Substitutions in a nanobody designed against an archaeal ferrous ion uptake subunit

The target was a ferrous ion uptake system subunit from Archaea, or possibly one domain of it: MGGAVKTLLEVPEGRTVRVVDVAAGKGAAAMLYELGIRPGARVEVVKSGPGPVIVRVGGAKYSLGRGLAAKVIVEEEQG

The starting nanobody, numbered sequentially along its chain: QVQLQESGGGLVMTGGSLRLSCAVSGRTSSVKTVAWFRQAPGKEREFVSGMLLDFEIGYSADSVKDRFTISRDKTKNTVYLQMNSLKPEDTAVYYCAALERDLSYLPYRVSDFDYWGQGTQVTVSS

The two are predicted to dock like this:
Amino acid sequence: MGGAVKTLLEVPEGRTVRVVDVAAGKGAAAMLYELGIRPGARVEVVKSGPGPVIVRVGGAKYSLGRGLAAKVIVEEEQG
Amino acid sequence: QVQLQESGGGLVMTGGSLRLSCAVSGRTSSVKTVAWFRQAPGKEREFVSGMLLDFEIGYSADSVKDRFTISRDKTKNTVYLQMNSLKPEDTAVYYCAALERDLSYLPYRVSDFDYWGQGTQVTVSS
């Protein structure tokens, strides 16, 4: 259907992706959902490199530890 | 009880960098949210940056955008604020604050936090 499914950790900075699933433990997933990081959400990767991944969701920026970012399953948006 | 002690403040030139530390002691395992606030002369204490410790989810206020980054060292029970590209407007006393629950409501407010450090002065000169 859409582009290849990957983790948020694998998304180059400057890209906007759509969340497909959050494959984290219940507590971490619930917290991400409260911040707006849930299936269907659009997430812009502002910075990616060694250290935390910085994302923008609904106008707010969040710093996500790499372990947590690896559990956010996304697909790139394609025209 | 939870105690917080800030350090790392000082005098720095415009464009410089400082890293503030907040050492957390006492019931360290119960602390879930840590935030940095600052108070400039004649102004109210304002939110700077915060972190949900168990999840390592952090964010910074729009006023400091990408210049300030919050982080932690689990082994030292310490939370850091890396401040880059400092401006005279960043001159303030910086306070560390803590709460024994996750706070998903944003932005964080002074009234949300139960424990406070004594503050560390940051002075940015031209």
């Amino acid at each position: 259907m859409g582009g290849a499914v990957k983790t948020l950790l694998e998304v180059p900075e400057g890209r906007t992706v759509r969340v497909v699933d959050v494959a984290a433990g219940k507590g971490a997933a619930a917290m991400l959902y409260e911040l707006g990081i849930r299936p269907g959400a659009r997430v812009e990767v502002v910075k990616s490199g060694p250290g935390p991944v910085i994302v923008r969701v609904g106008g707010a920026k969040y710093s996500l530890g790499r372990g947590l970012a690896a559990k956010v399953i996304v697909e790139e948006e394609q025209g | 009880q939870v105690q917080l002690q800030e350090s790392g403040g000082g005098l720095v030139m415009t464009g410089g960098s400082l890293r503030l530390s907040c050492a957390v002691s006492g019931r360290t395992s119960s602390v879930k949210t840590v935030a940095w606030f600052r108070q400039a002369p004649g102004k109210e204490r304002e939110f700077v940056s915060g972190m949900l410790l168990d999840f390592e989810i952090g964010y910074s206020a729009d006023s400091v955008k990408d210049r300030f980054t919050i982080s932690r060292d689990k082994t030292k029970n310490t939370v850091y604020l890396q401040m880059n590209s400092l401006k005279p407007e960043d001159t303030a006393v910086y306070y560390c604050a803590a709460l024994e629950r996750d706070l998903s409501y944003l932005p964080y407010r002074v009234s949300d936090f139960d424990y406070w450090g004594q503050g560390t002065q940051v002075t940015v000169s031209s």

All structures and effects reported here came from computer prediction, and none was measured.

Variant 1. L52R, in the binder's CDR2, ranked lower than the starting design, which served as the first reference. Neither the leucine nor the arginine version could be placed reliably on the target, so no contacts explained the difference.

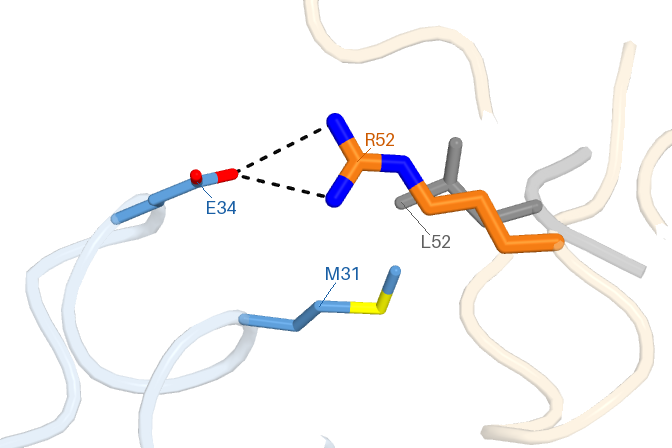
L52R near target Met31 and Glu34, with the old side chain in gray, the new one in orange and target residues in blue. These views use one predicted model apiece and draw its polar contacts as dashes; the description keeps to bonds found in a majority of the models.

Variant 2. S104N, in CDR3, came out about level with the reference. Asn104 lay against target Met31, whereas the reference had no dependable binding mode. That contact brought no clear gain, and serine stayed.

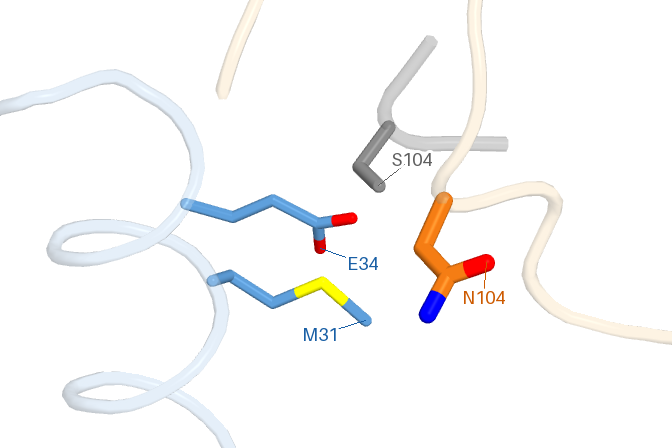
S104N with target Met31 and Glu34.

Variant 3. With S104T, the ranking was again essentially unchanged. Thr104 kept a hydroxyl, added a methyl group and rested on target Met31 and Glu34. Neither small polar replacement had improved on serine in this background, so the starting design remained the reference.

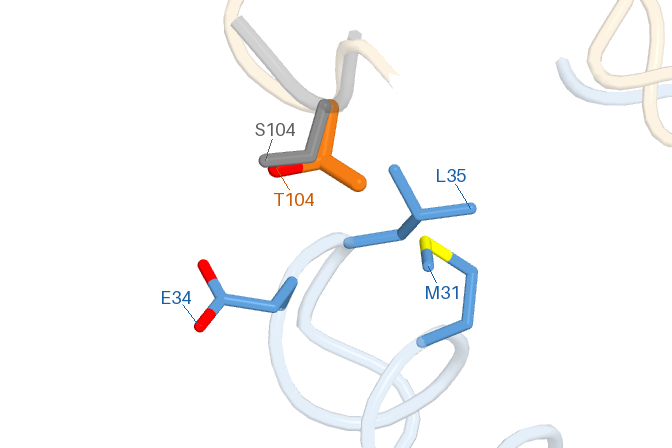
S104T with target Met31, Glu34 and Leu35.

Variant 4. F55G, in CDR2, came out far ahead in the prediction. The phenylalanine version had lacked a settled position on the target, but Gly55 formed a backbone-to-backbone hydrogen bond with target Gly65, a loop residue. Removing the ring probably let the main chains approach, and glycine may also have allowed a turn that other residues disfavor. This variant became the reference.

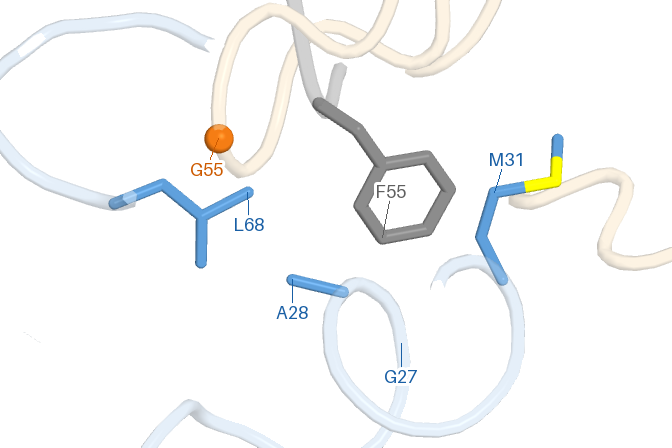
F55G with target Gly27, Ala28, Met31 and Leu68.

Variant 5. L52R, now made alongside Gly55, underperformed in silico by a wide margin. Leu52 had packed against Met31 on a target helix, and with arginine the complex was no longer predicted with confidence. A long, charged side chain seemed a poor partner for the nonpolar methionine. Leucine was retained.

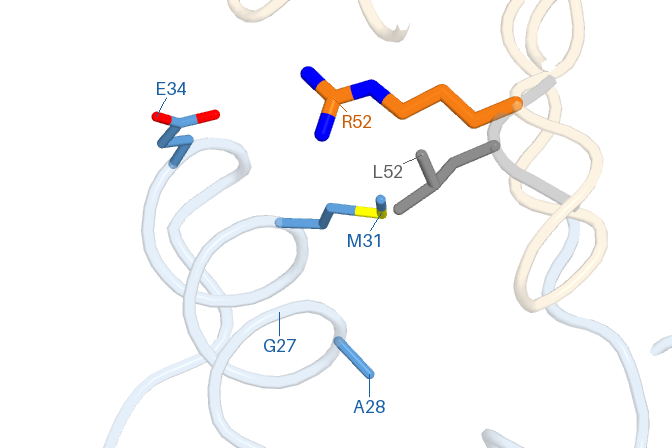
L52R in the Gly55 background, with target Gly27, Ala28, Met31 and Glu34.

Variant 6. G55V ranked far lower than the reference. Gly55 had bonded to the backbone of target Gly65, while the valine variant had no reliable placement. Valine is smaller than the original phenylalanine, but it branches next to the main chain and probably still crowded or stiffened the loop.

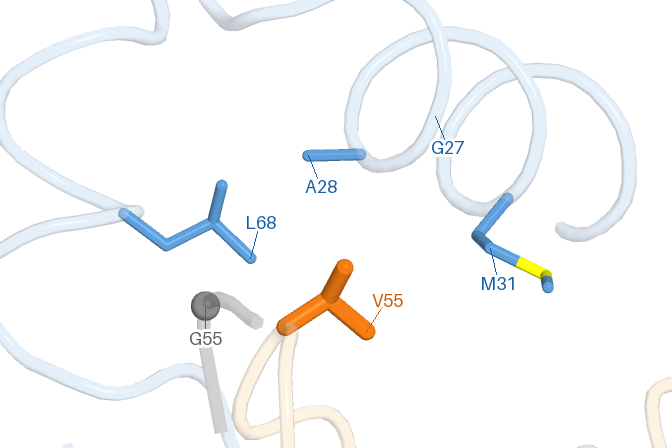
G55V with target Gly27, Ala28, Met31 and Leu68.

Variant 7. Y108F, in CDR3, fell far behind in the prediction. Tyr108 had only grazed target Met31, and Phe108 made no consistent contact with the target. Binder Ser104 also lost its packing against target Ala30. Since only a hydroxyl had been removed, that group may have helped hold CDR3 in shape, a role that the faint direct contact would not have revealed.

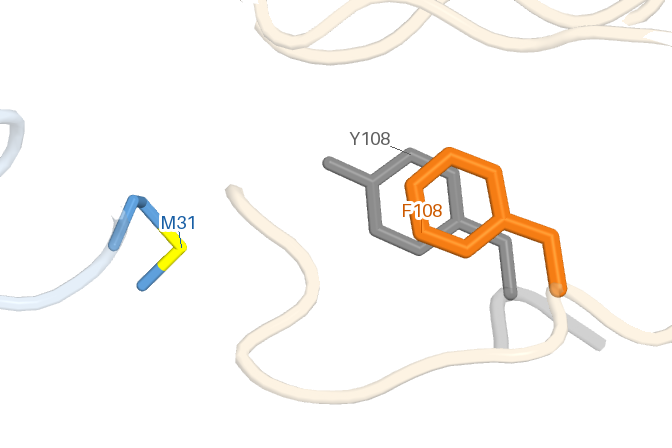
Y108F with target Met31.

Variant 8. The CDR2 substitution D54H underperformed heavily in silico. Asp54 had packed on target Ala28 and hydrogen-bonded to its backbone, and histidine left the binding mode uncertain. Ala28 lies near the start of a helix, where exposed backbone NH groups often favor a short carboxylate. A larger, mostly neutral ring was probably unable to fill that role.

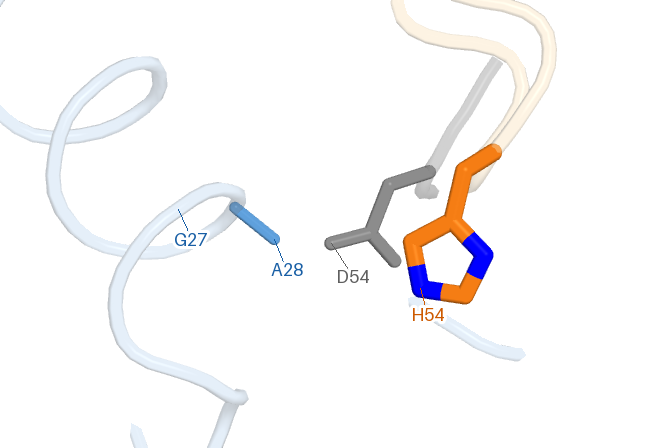
D54H with target Gly27 and Ala28.

Variant 9. G55Y came out far behind the reference. The docked arrangement, including the main-chain bond to target Gly65, gave way to an uncertain one. Phenylalanine, valine and tyrosine had now all fared much worse than glycine, suggesting that the position needed free space or backbone freedom. Gly55 was kept.

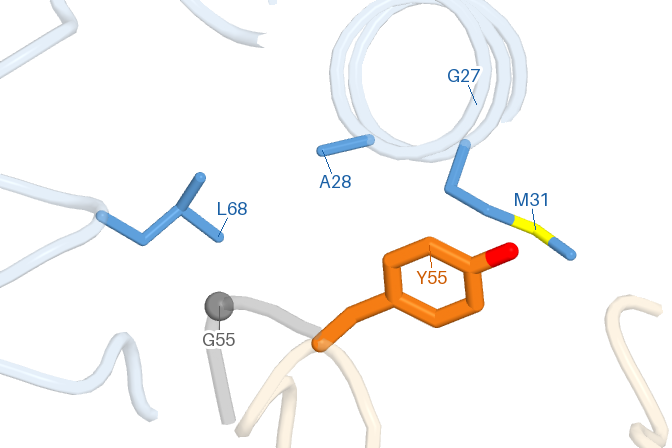
G55Y with target Gly27, Ala28, Met31 and Leu68.

Variant 10. Y105R, in CDR3, strongly outperformed the reference in silico. Tyr105 had brushed target Glu34, and Arg105 made similarly light contact with Met31 and Glu34. These contacts did little to explain so large a gain. Attraction between the positive arginine and the negative glutamate was plausible, although no salt bridge was seen. The design with Gly55 and Arg105 became the reference.

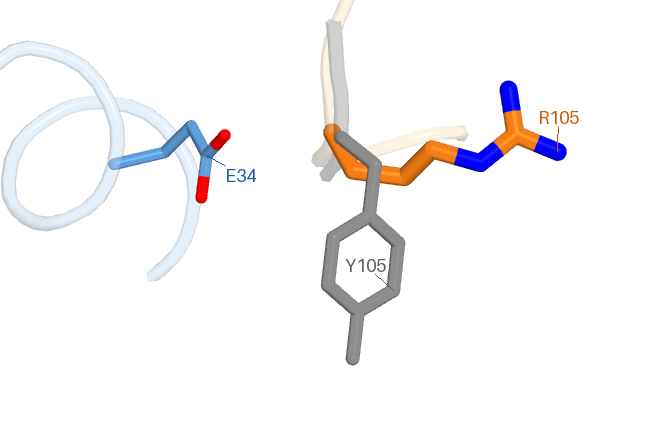
Y105R with target Glu34.

Variant 11. S104P ranked lower. Ser104 had hydrogen-bonded to the backbone of target Gly27 and packed against Ala30 and Met31. Pro104 preserved the packing but lost the bond. Proline has no hydrogen-bond donor and restricts the main chain, either of which could have accounted for the decline.

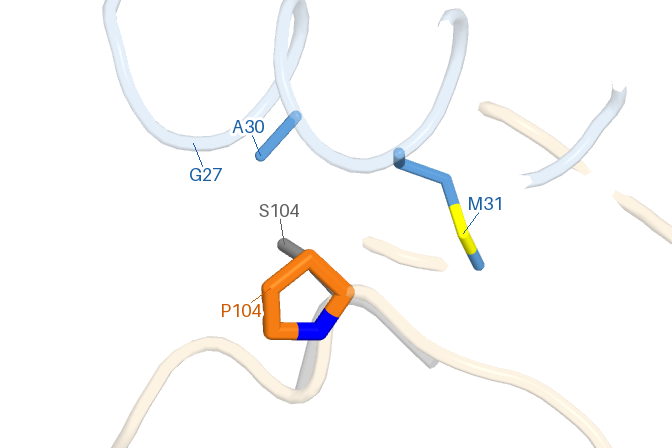
S104P with target Gly27, Ala30 and Met31.

Variant 12. G58T, in CDR2, finished far behind in the prediction. The backbone of Gly58 had hydrogen-bonded to both the main chain and the side chain of Ser63, on a target strand. With threonine, no trustworthy complex emerged. Its branched side chain may have been too bulky for this close pairing of chains.

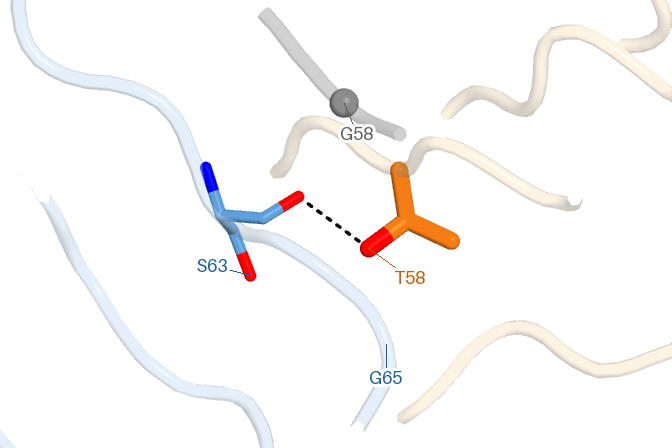
G58T with target Ser63 and Gly65.

Variant 13. For E56G, also in CDR2, the ranking was much lower. Glu56 and Gly56 both made a backbone hydrogen bond with target Gly65, so the contacts did not explain the loss. A second glycine beside Gly55 may have made the loop too flexible, or the negative charge may have mattered.

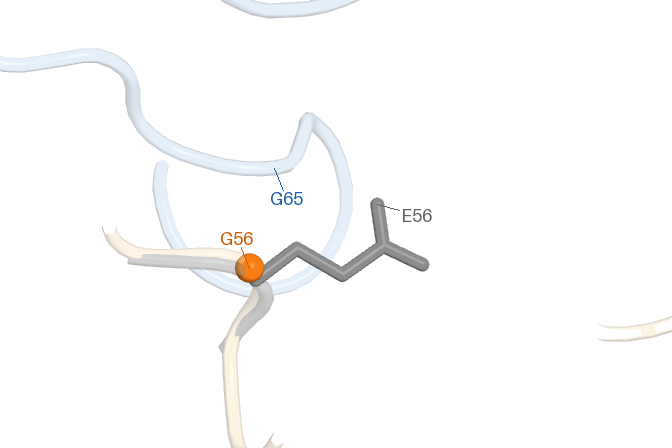
E56G with target Gly65.

Variant 14. G58A came out ahead in the prediction. Ala58 kept the bond between its backbone and that of target Ser63, though the bond to the serine side chain disappeared. The gain therefore did not appear to come from added contacts. A methyl group may have steadied the main chain while fitting where threonine could not. Ala58 joined Gly55 and Arg105 in the new reference.

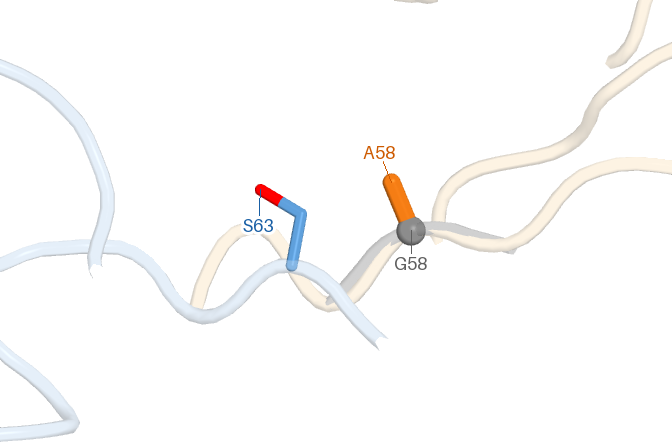
G58A with target Ser63.

Variant 15. S104E underperformed markedly in silico. Glu104 still touched target Ala30 but lacked the serine's hydrogen bond to Gly27 and its packing on Met31. Elsewhere in CDR3, Asp102 lost contact with target Gly27, and Tyr108 with Met31. The longer, charged side chain probably pushed the loop off the helix, at a site better suited to a small polar residue.

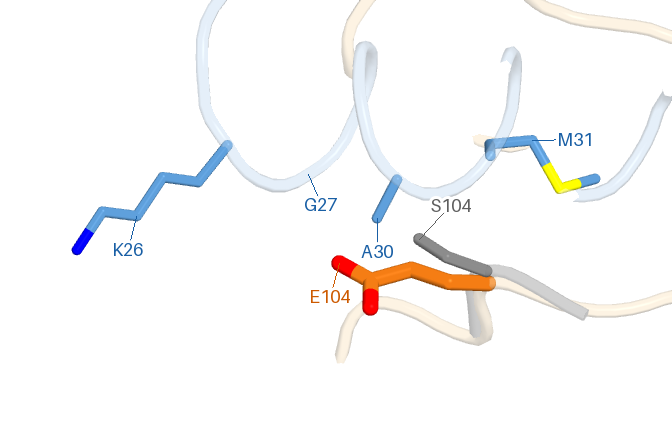
S104E with target Lys26, Gly27, Ala30 and Met31.

Variant 16. R105L ranked far lower. In the reference, Arg105 lay against target Glu34, while the leucine variant could not be positioned with confidence. Both uncharged residues seen here, tyrosine and leucine, had done much worse than arginine, consistent with a preference for positive charge beside the glutamate. Arg105 stayed.

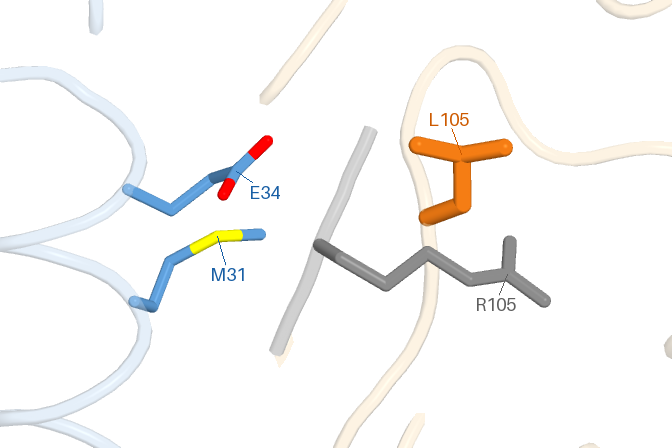
R105L, with the variant superimposed on the earlier design's pose, beside target Met31 and Glu34.

The best design was variant 14, carrying F55G, G58A and Y105R. It ranked far higher than the start and had a confidently predicted interface. Its sequence was: QVQLQESGGGLVMTGGSLRLSCAVSGRTSSVKTVAWFRQAPGKEREFVSGMLLDGEIAYSADSVKDRFTISRDKTKNTVYLQMNSLKPEDTAVYYCAALERDLSRLPYRVSDFDYWGQGTQVTVSS

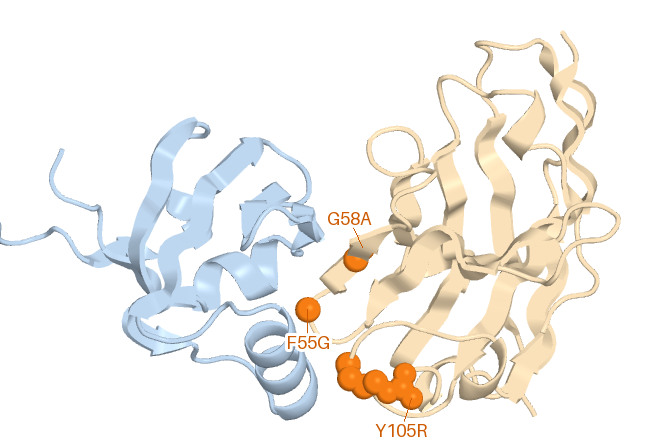
The whole final complex, with the target in pale blue, the binder in pale orange and the side chains that differ from the start as orange spheres.

The predictions favored a binder that paired its CDR2 backbone with the target's Ser63 and Gly65. That pairing was best served by glycine at binder position 55, glutamate rather than glycine at 56, and alanine at 58, with Asp54 reaching the backbone of target Ala28. They also favored nonpolar cover for target Met31, supplied by binder Leu52, Ile57, Leu106 and Tyr108. Ile57 further contacted target Ala28, Leu32, Leu64 and Leu68, while Leu106 packed on Leu35 and bonded through its backbone to Glu34. Binder Tyr59 rested on target Tyr62, and framework Asp66 formed a salt bridge with target Lys61, but positions 57, 59, 66 and 106 were never varied.

In CDR3, the predictions favored a small hydrogen-bonding residue at 104 facing target Gly27, arginine at 105 beside target Glu34, and the tyrosine hydroxyl at 108. They disfavored arginine at binder position 52, histidine at 54, branched or aromatic side chains at 55, threonine at 58, proline or glutamate at 104, and tyrosine or leucine at 105.